Q: The target is an archaeal PadR family transcriptional regulator: MAIPLWPFGWKMHGRRGLRMWTLSLIARGPKNGAEIVDAIEEMTQGWWRPSPGSIYPLLADLQREGLLQKRDDGRYELDPKVREEFEWLPGVGRSRPRGIPEMLSDMDGFVSYFEDLRSSDASKLQPHHESIEKLGRRLLALAEGGESA
The starting binder is a 94-residue minibinder: GDEEVLKILEYLIDRALNDPNGGFTDDEQKILIELAKKAVKNPKLREKFIKKVERAVKKAKKKLDKEKDPEVRENLKDAIEFLYFLLMILKISQ

The two are predicted to dock like this:
Amino acid sequence: MAIPLWPFGWKMHGRRGLRMWTLSLIARGPKNGAEIVDAIEEMTQGWWRPSPGSIYPLLADLQREGLLQKRDDGRYELDPKVREEFEWLPGVGRSRPRGIPEMLSDMDGFVSYFEDLRSSDASKLQPHHESIEKLGRRLLALAEGGESA
Amino acid sequence: GDEEVLKILEYLIDRALNDPNGGFTDDEQKILIELAKKAVKNPKLREKFIKKVERAVKKAKKKLDKEKDPEVRENLKDAIEFLYFLLMILKISQ
């Protein structure tokens, strides 16, 4: 018996609405909790921003249920056993173009993962503080050069 | 055809937003998702479908602003989340 991926009823009260949004967003590409919250807020034009207290326990539950796997970069992806259930969604399984906007999106996702680590296991970031600072300075220089042109 | 899809979409939105309790049933959600799947495959239908759902979101938000019954308010919020989910489906290919 396959795990039901389409729960009947979209009710805000429980985790069912957020559950389907989360699974559908991850089906289109690996994401961490911060990226999911940001995507929902963007797609609802600010009307709905799930709290960290709702998204992170949901991700843990979905992993425990065998629907998600956590990657080494902190993003979640669909467990291979259930990926077929989401192939009906547009964009699932497509290779994304790697232009500058997509590269920036990936960088934002990496930063979100580091922010999550800072909250949960800061010791993994401690050895890399100098590298992180150096990258931040380089990014600022790029943005300032663009604005001065 | 395409016109039938849009008529069904409008009918189900109107039913859900005019229901005294507000909201979509589970069966209606399944029907709307199947219609959205059809709309994704046809650019002109997709554009029209998106516009109708966007108008439905605005209408539902106006109804929510005026609604005082907490249970109906929650049903309207659920409907708005679902309408946005349809937009998420329809807009991913852009």
């Amino acid at each position: 018996m396959a795990i039901p991926l389409w729960p009947f009823g979209w009710k805000m009260h429980g985790r069912r609405g957020l559950r389907m949004w989360t699974l559908s967003l991850i089906a289109r590409g690996p994401k961490n909790g911060a990226e999911i919250v940001d995507a929902i807020e963007e797609m609802t034009q600010g009307w709905w921003r799930p709290s960290p207290g709702s998204i992170y326990p949901l991700l843990a539950d979905l992993q425990r249920e065998g629907l998600l796997q956590k990657r080494d970069d902190g993003r979640y992806e669909l467990d291979p056993k259930v990926r077929e259930e989401f192939e009906w969604l547009p964009g699932v399984g497509r290779s994304r173009p790697r232009g500058i906007p997509e590269m920036l999106s990936d960088m934002d996702g990496f930063v979100s993962y580091f922010e999550d680590l800072r909250s949960s296991d800061a010791s993994k970031l401690q050895p890399h503080h100098e590298s992180i600072e150096k990258l931040g300075r380089r990014l600022l220089a790029l943005a300032e050069g663009g604005e001065s042109a | 055809g395409d016109e039938e899809v849009l008529k069904i979409l409008e009918y189900l939105i109107d039913r859900a937003l005019n229901d005294p309790n507000g909201g979509f049933t589970d069966d209606e959600q399944k029907i709307l998702i199947e219609l959205a799947k059809k709309a994704v495959k046809n650019p002109k239908l997709r554009e029209k479908f998106i516009k109708k759902v966007e108008r439905a979101v605005k209408k539902a938000k106006k109804k929510l602003d005026k609604e005082k019954d907490p249970e109906v308010r929650e049903n309207l919020k659920d409907a708005i989340e679902f309408l946005y989910f349809l937009l998420m489906i329809l807009k991913i290919s852009q």
Where do they meet?

A: The site includes the target's helical M20, W21, S24, R28, M43 and T44, and its loop residues W6, W47, W48, W88 and P90. The binder lays its fourth helix across this largely hydrophobic surface, with helices 2 and 3 also touching. All structures and binding effects here are computed, and none has been tested experimentally.

Q: Taking the best design so far as the template, could the binder mutations L64→V, E74→L and Y84→D boost binding?

A: No, they are predicted to reduce it. Y84 in helix 4 lies against the target's W21, T44 and W47, and aspartate loses W47. V64 loses a faint touch on W47 too, while position 74 has no steady contact either way. The lost ring may matter, but the mutations aren't separated.

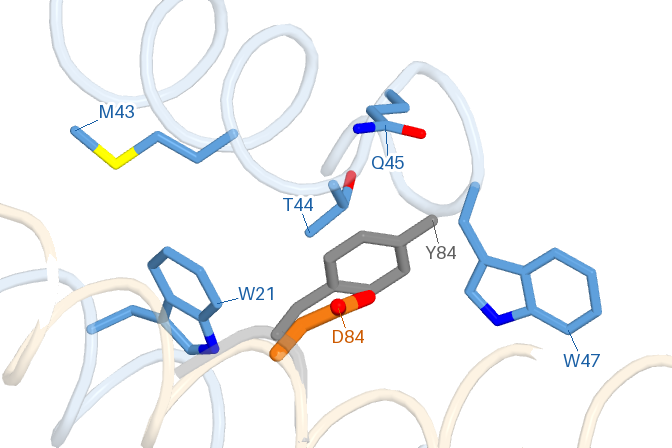
Y84→D near the target's W21, T44 and W47, with the old side chain gray, the new one orange and target residues blue. These views use one predicted model apiece and draw its polar contacts as dashes; a bond that most other predictions lack is treated as absent in the text.

Q: Any binding benefit from K77→R, F85→I and I92→K?

A: None, they are a large predicted liability. In the template, these helix 4 residues meet the target's W47 (K77), its W6, M20, W21 and S24 (F85), and its R28 and P90 (I92). The variant has no reliable placement, so its contacts can't assign blame.

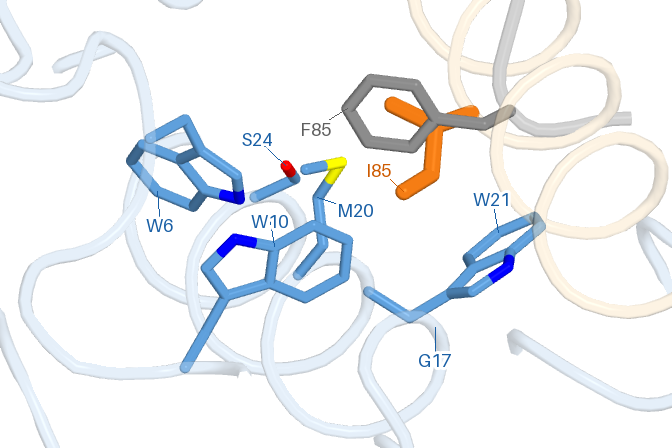
F85→I with the target's W6, M20, W21 and S24.

Q: Are K61→E, F82→E and F85→M harmful or helpful to the complex?

A: Very harmful, by prediction, and again the docking is uncertain. K61 in helix 3 rests on the target's W47, while F82 has no steady contact. Two aromatic rings go and two acids arrive, and any of these could be responsible.

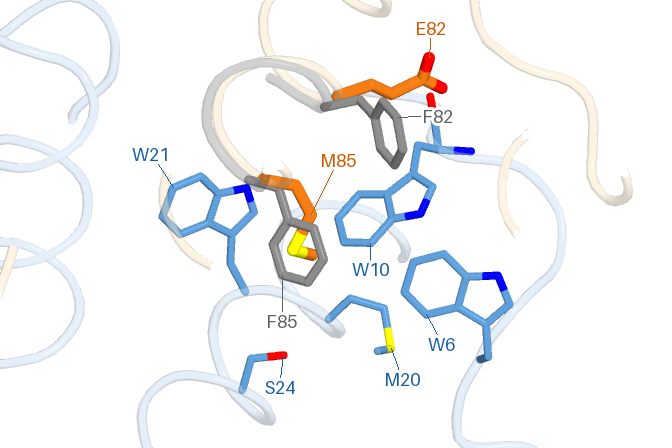
F85→M and F82→E, laid onto the template's pose, near the target's W6, M20 and W21.

Q: Does F85→I alone improve recognition of the target?

A: No, predicted recognition worsens sharply, with no dependable pose. Isoleucine is hydrophobic too, but shorter and branched, so it probably can't replace a flat ring among the target's W6, M20, W21 and S24.

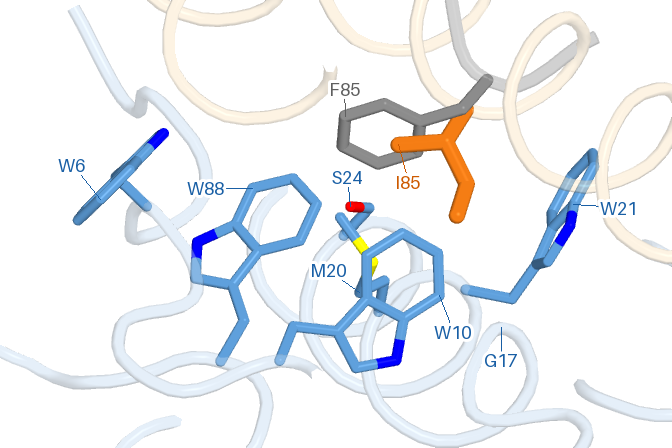
F85→I alone, with the target's W6, M20, W21 and S24.

Q: Determine whether binding rises after Y84→P.

A: No, it is predicted to fall steeply. Proline keeps the target's W21 and T44 but loses W47, and it may strain helix 4. The binder's K30 also moves from the target's F8 to W6.

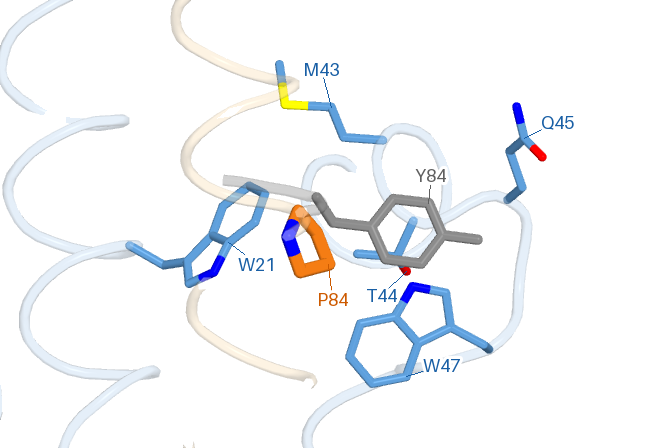
Y84→P beside the target's W21, T44 and W47.

Q: Is the I80→K variant predicted to be the better binder?

A: No, it is predicted to be far worse. I80 sits against the target's W47, whereas lysine finds no steady partner. The pose shifts, and the binder's K61 loses W47 and its E81 loses W48. New contacts, including a salt bridge from binder D78 to target K11, apparently don't compensate.

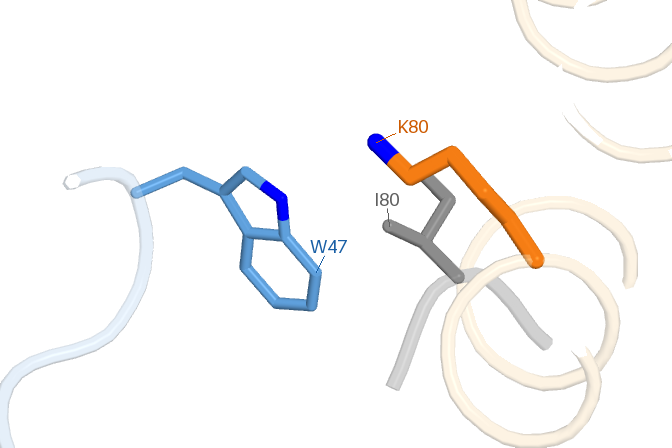
I80→K next to the target's W47.

Q: Could E81→K strengthen binding?

A: Yes, it is expected to, and this variant becomes the template. Both side chains lie against the target's W47 and W48, but the pose shifts and K81's backbone gains a hydrogen bond to the target's W21. Removing a negative charge beside tryptophan rings may help.

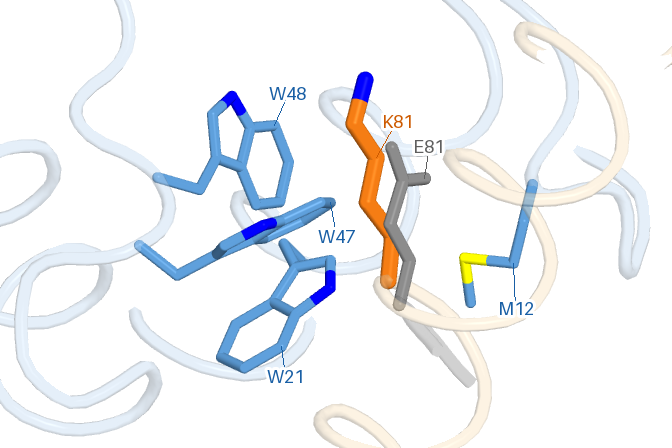
E81→K among the target's W21, W47 and W48.

Q: Any gain from A36→V?

A: No predicted benefit or harm, so the template stays. Neither side chain at this helix 2 position steadily contacts the target.

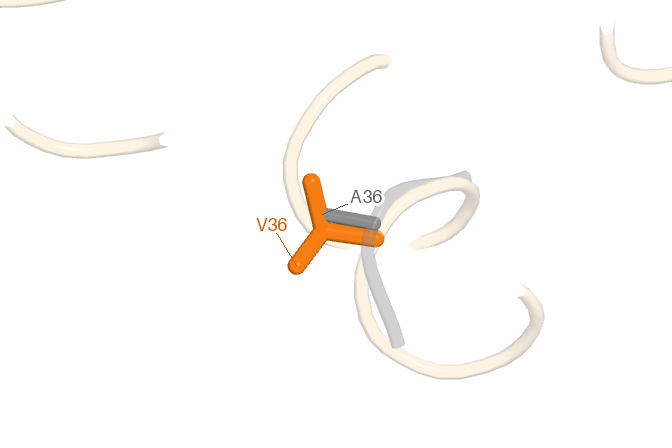
A36→V, with no target residue close enough to draw.

Q: Does K81→G help or harm the complex?

A: It harms it, in the prediction. Glycine only grazes the target's M12, W21 and W47, giving up the packing on W47 and W48 and the hydrogen bond. It may also loosen the helix.

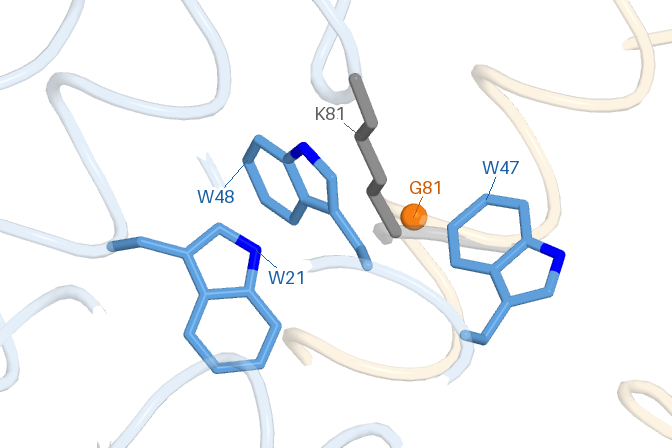
K81→G with the target's W21, W47 and W48.

Q: Do G1→S, K81→Q and M88→W improve recognition?

A: Yes, predicted recognition improves, and all three enter the template. The binder's M88 touches the target's W21 and M43, with a backbone hydrogen bond to R28. Tryptophan loses that bond but spreads over W21, S24, L25, R28 and M43. Q81 keeps lysine's contacts, and position 1 has no steady ones. As the pose shifts, binder I92 gains target R28, while binder V40 and Y84 lose P90 and W21 respectively. The larger ring is a plausible cause, though it isn't tested alone.

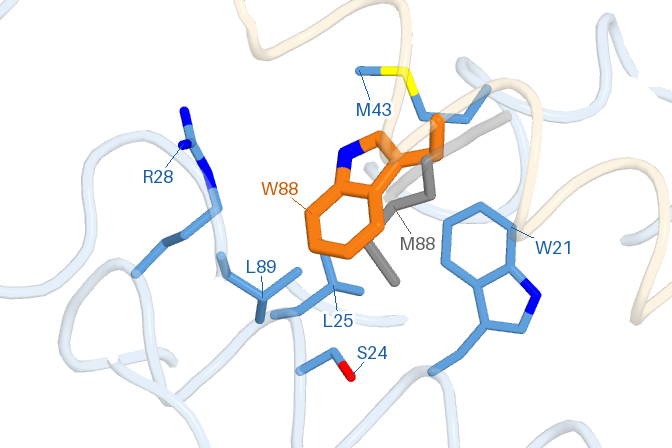
The binder's M88→W against the target's W21, S24, L25, R28 and M43.

Q: Does binding rise after Q29→E?

A: No, predicted binding stays about flat, and the template is unchanged. This helix 2 residue trades packing on the target's F8 for a salt bridge with R16, while the binder's F85 loses W6. The gains and losses may cancel.

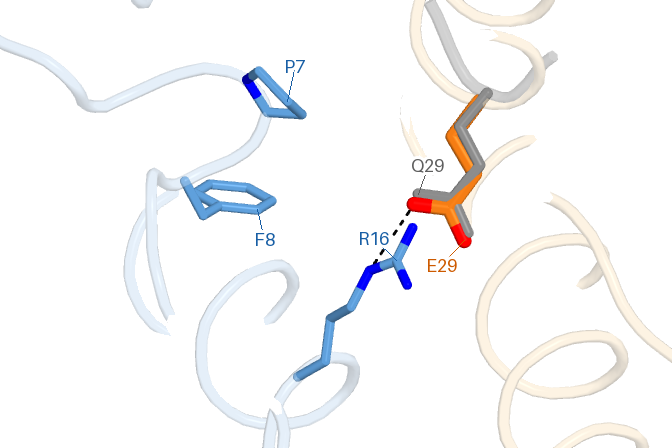
Q29→E near the target's F8 and R16.

Q: Is the K37→R variant the better binder?

A: No, it is predicted to be comparable and isn't kept. Both long, positive side chains rest on the target's W88. Binder I33 and E34 pick up the target's I3, while binder F85 and I89 lose the target's W6 and W88 respectively.

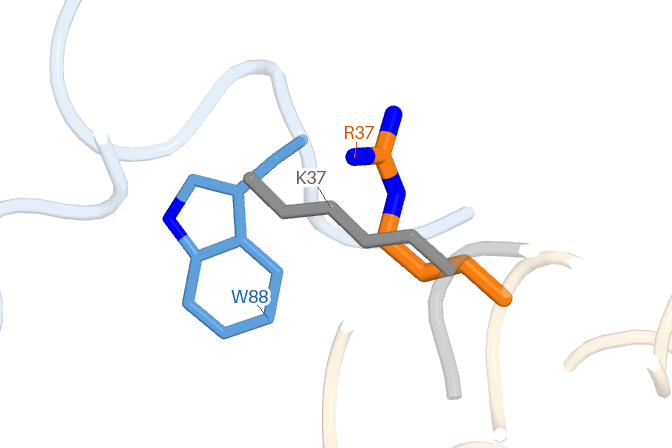
K37→R beside the target's W88.

Q: Could Y84→G boost binding?

A: No, a large reduction is predicted. In this template, Y84 hydrogen-bonds to the backbone of the target's T44 and packs against T44 and W47. Glycine merely brushes W21. Aspartate, proline and glycine all lose W47, which suggests that the ring's reach matters.

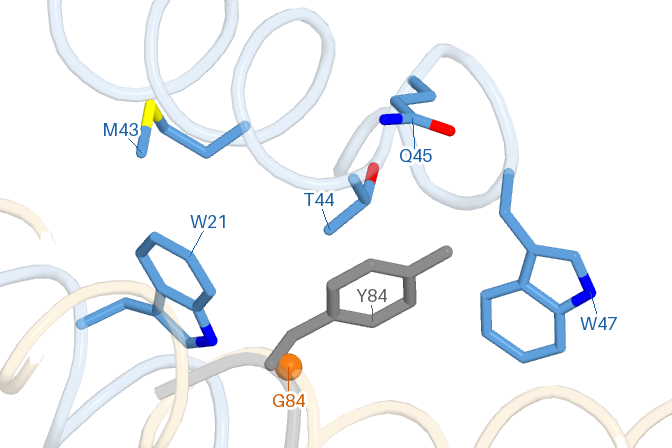
Y84→G with the target's W21, T44 and W47.

Q: Any benefit from D27→E, F85→P and S93→A?

A: None, they are a predicted liability. Position 27 has no steady contact either way, and position 93 keeps the target's P90. Proline at 85 retains the target's W21 but exchanges W6, M20 and S24 for M43 and T44. The pose shifts, and the binder's W88 loses S24. Losing the phenylalanine is the likeliest cause, though it isn't isolated here.

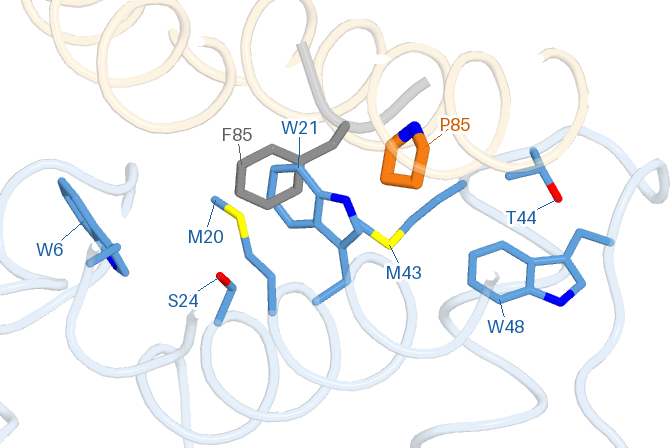
F85→P near the target's M20, W21, M43 and T44.

Q: Is L32→S harmful or helpful?

A: Helpful, by prediction, and it joins the template. Neither side chain at this helix 2 position steadily touches the target. Nearby, the binder's D26 and Q29 gain packing on the target's W6, and Q29 hydrogen-bonds to it, while F85 loses it. The smaller residue may let helix 2 settle differently, but the contacts don't show how.

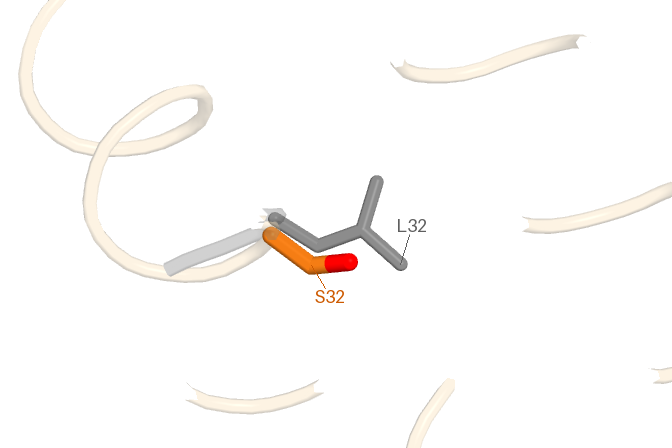
L32→S, with no target residue near enough to draw.

Q: Does K61→E alone improve recognition?

A: No, predicted recognition becomes far worse. Lysine lies against the target's W47, which glutamate hardly reaches. The pose shifts, the binder's F24 and D26 lose their bonds to the target's R16, and D26 also leaves W6. A long, positive side chain probably suits the tryptophan ring better than a shorter acid.

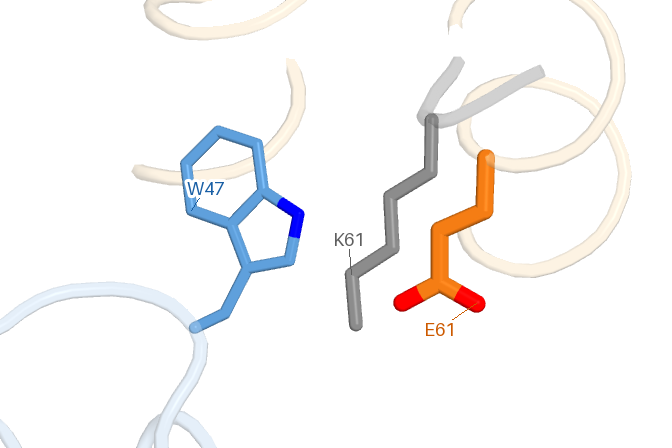
K61→E next to the target's W47.

Q: Which design is best overall?

A: The one carrying G1→S, L32→S, E81→Q and M88→W, which is predicted to bind far better than the start, with a confidently modeled interface: SDEEVLKILEYLIDRALNDPNGGFTDDEQKISIELAKKAVKNPKLREKFIKKVERAVKKAKKKLDKEKDPEVRENLKDAIQFLYFLLWILKISQ

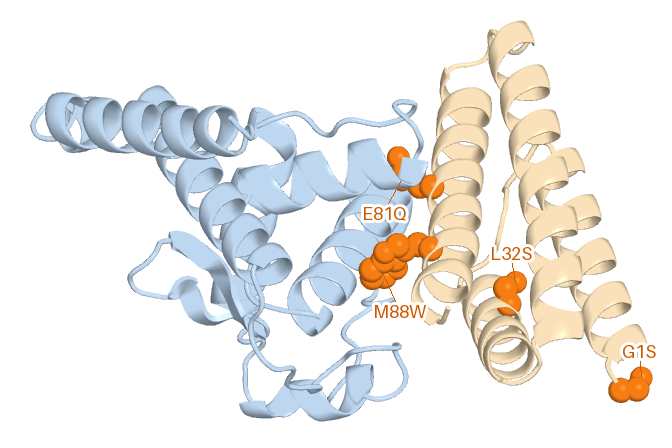
The final complex, with the target pale blue, the binder pale orange and the side chains that differ from the start as orange spheres.

Q: What does this target want from a binder?

A: The predictions favor a helix that presents large aromatic side chains: Y84 against the target's T44 and W47, F85 against M20, W21 and S24, and, less certainly, tryptophan at 88 reaching L25, R28 and M43. Around the target's W47, they favor hydrophobic I80, lysine at 61, and a long, non-acidic residue such as glutamine or lysine at 81.

At the edges, the best design has the binder's D26 and D78 paired with the target's R16, and its Q29 hydrogen-bonded to W6, with serine favored over leucine at 32. Positions 29, 36 and 37 tolerate the modest changes tried.

The predictions argue against removing the rings at 84 or 85, putting glycine or proline in the contact face of helix 4, or placing lysine at 80 or glutamate at 61.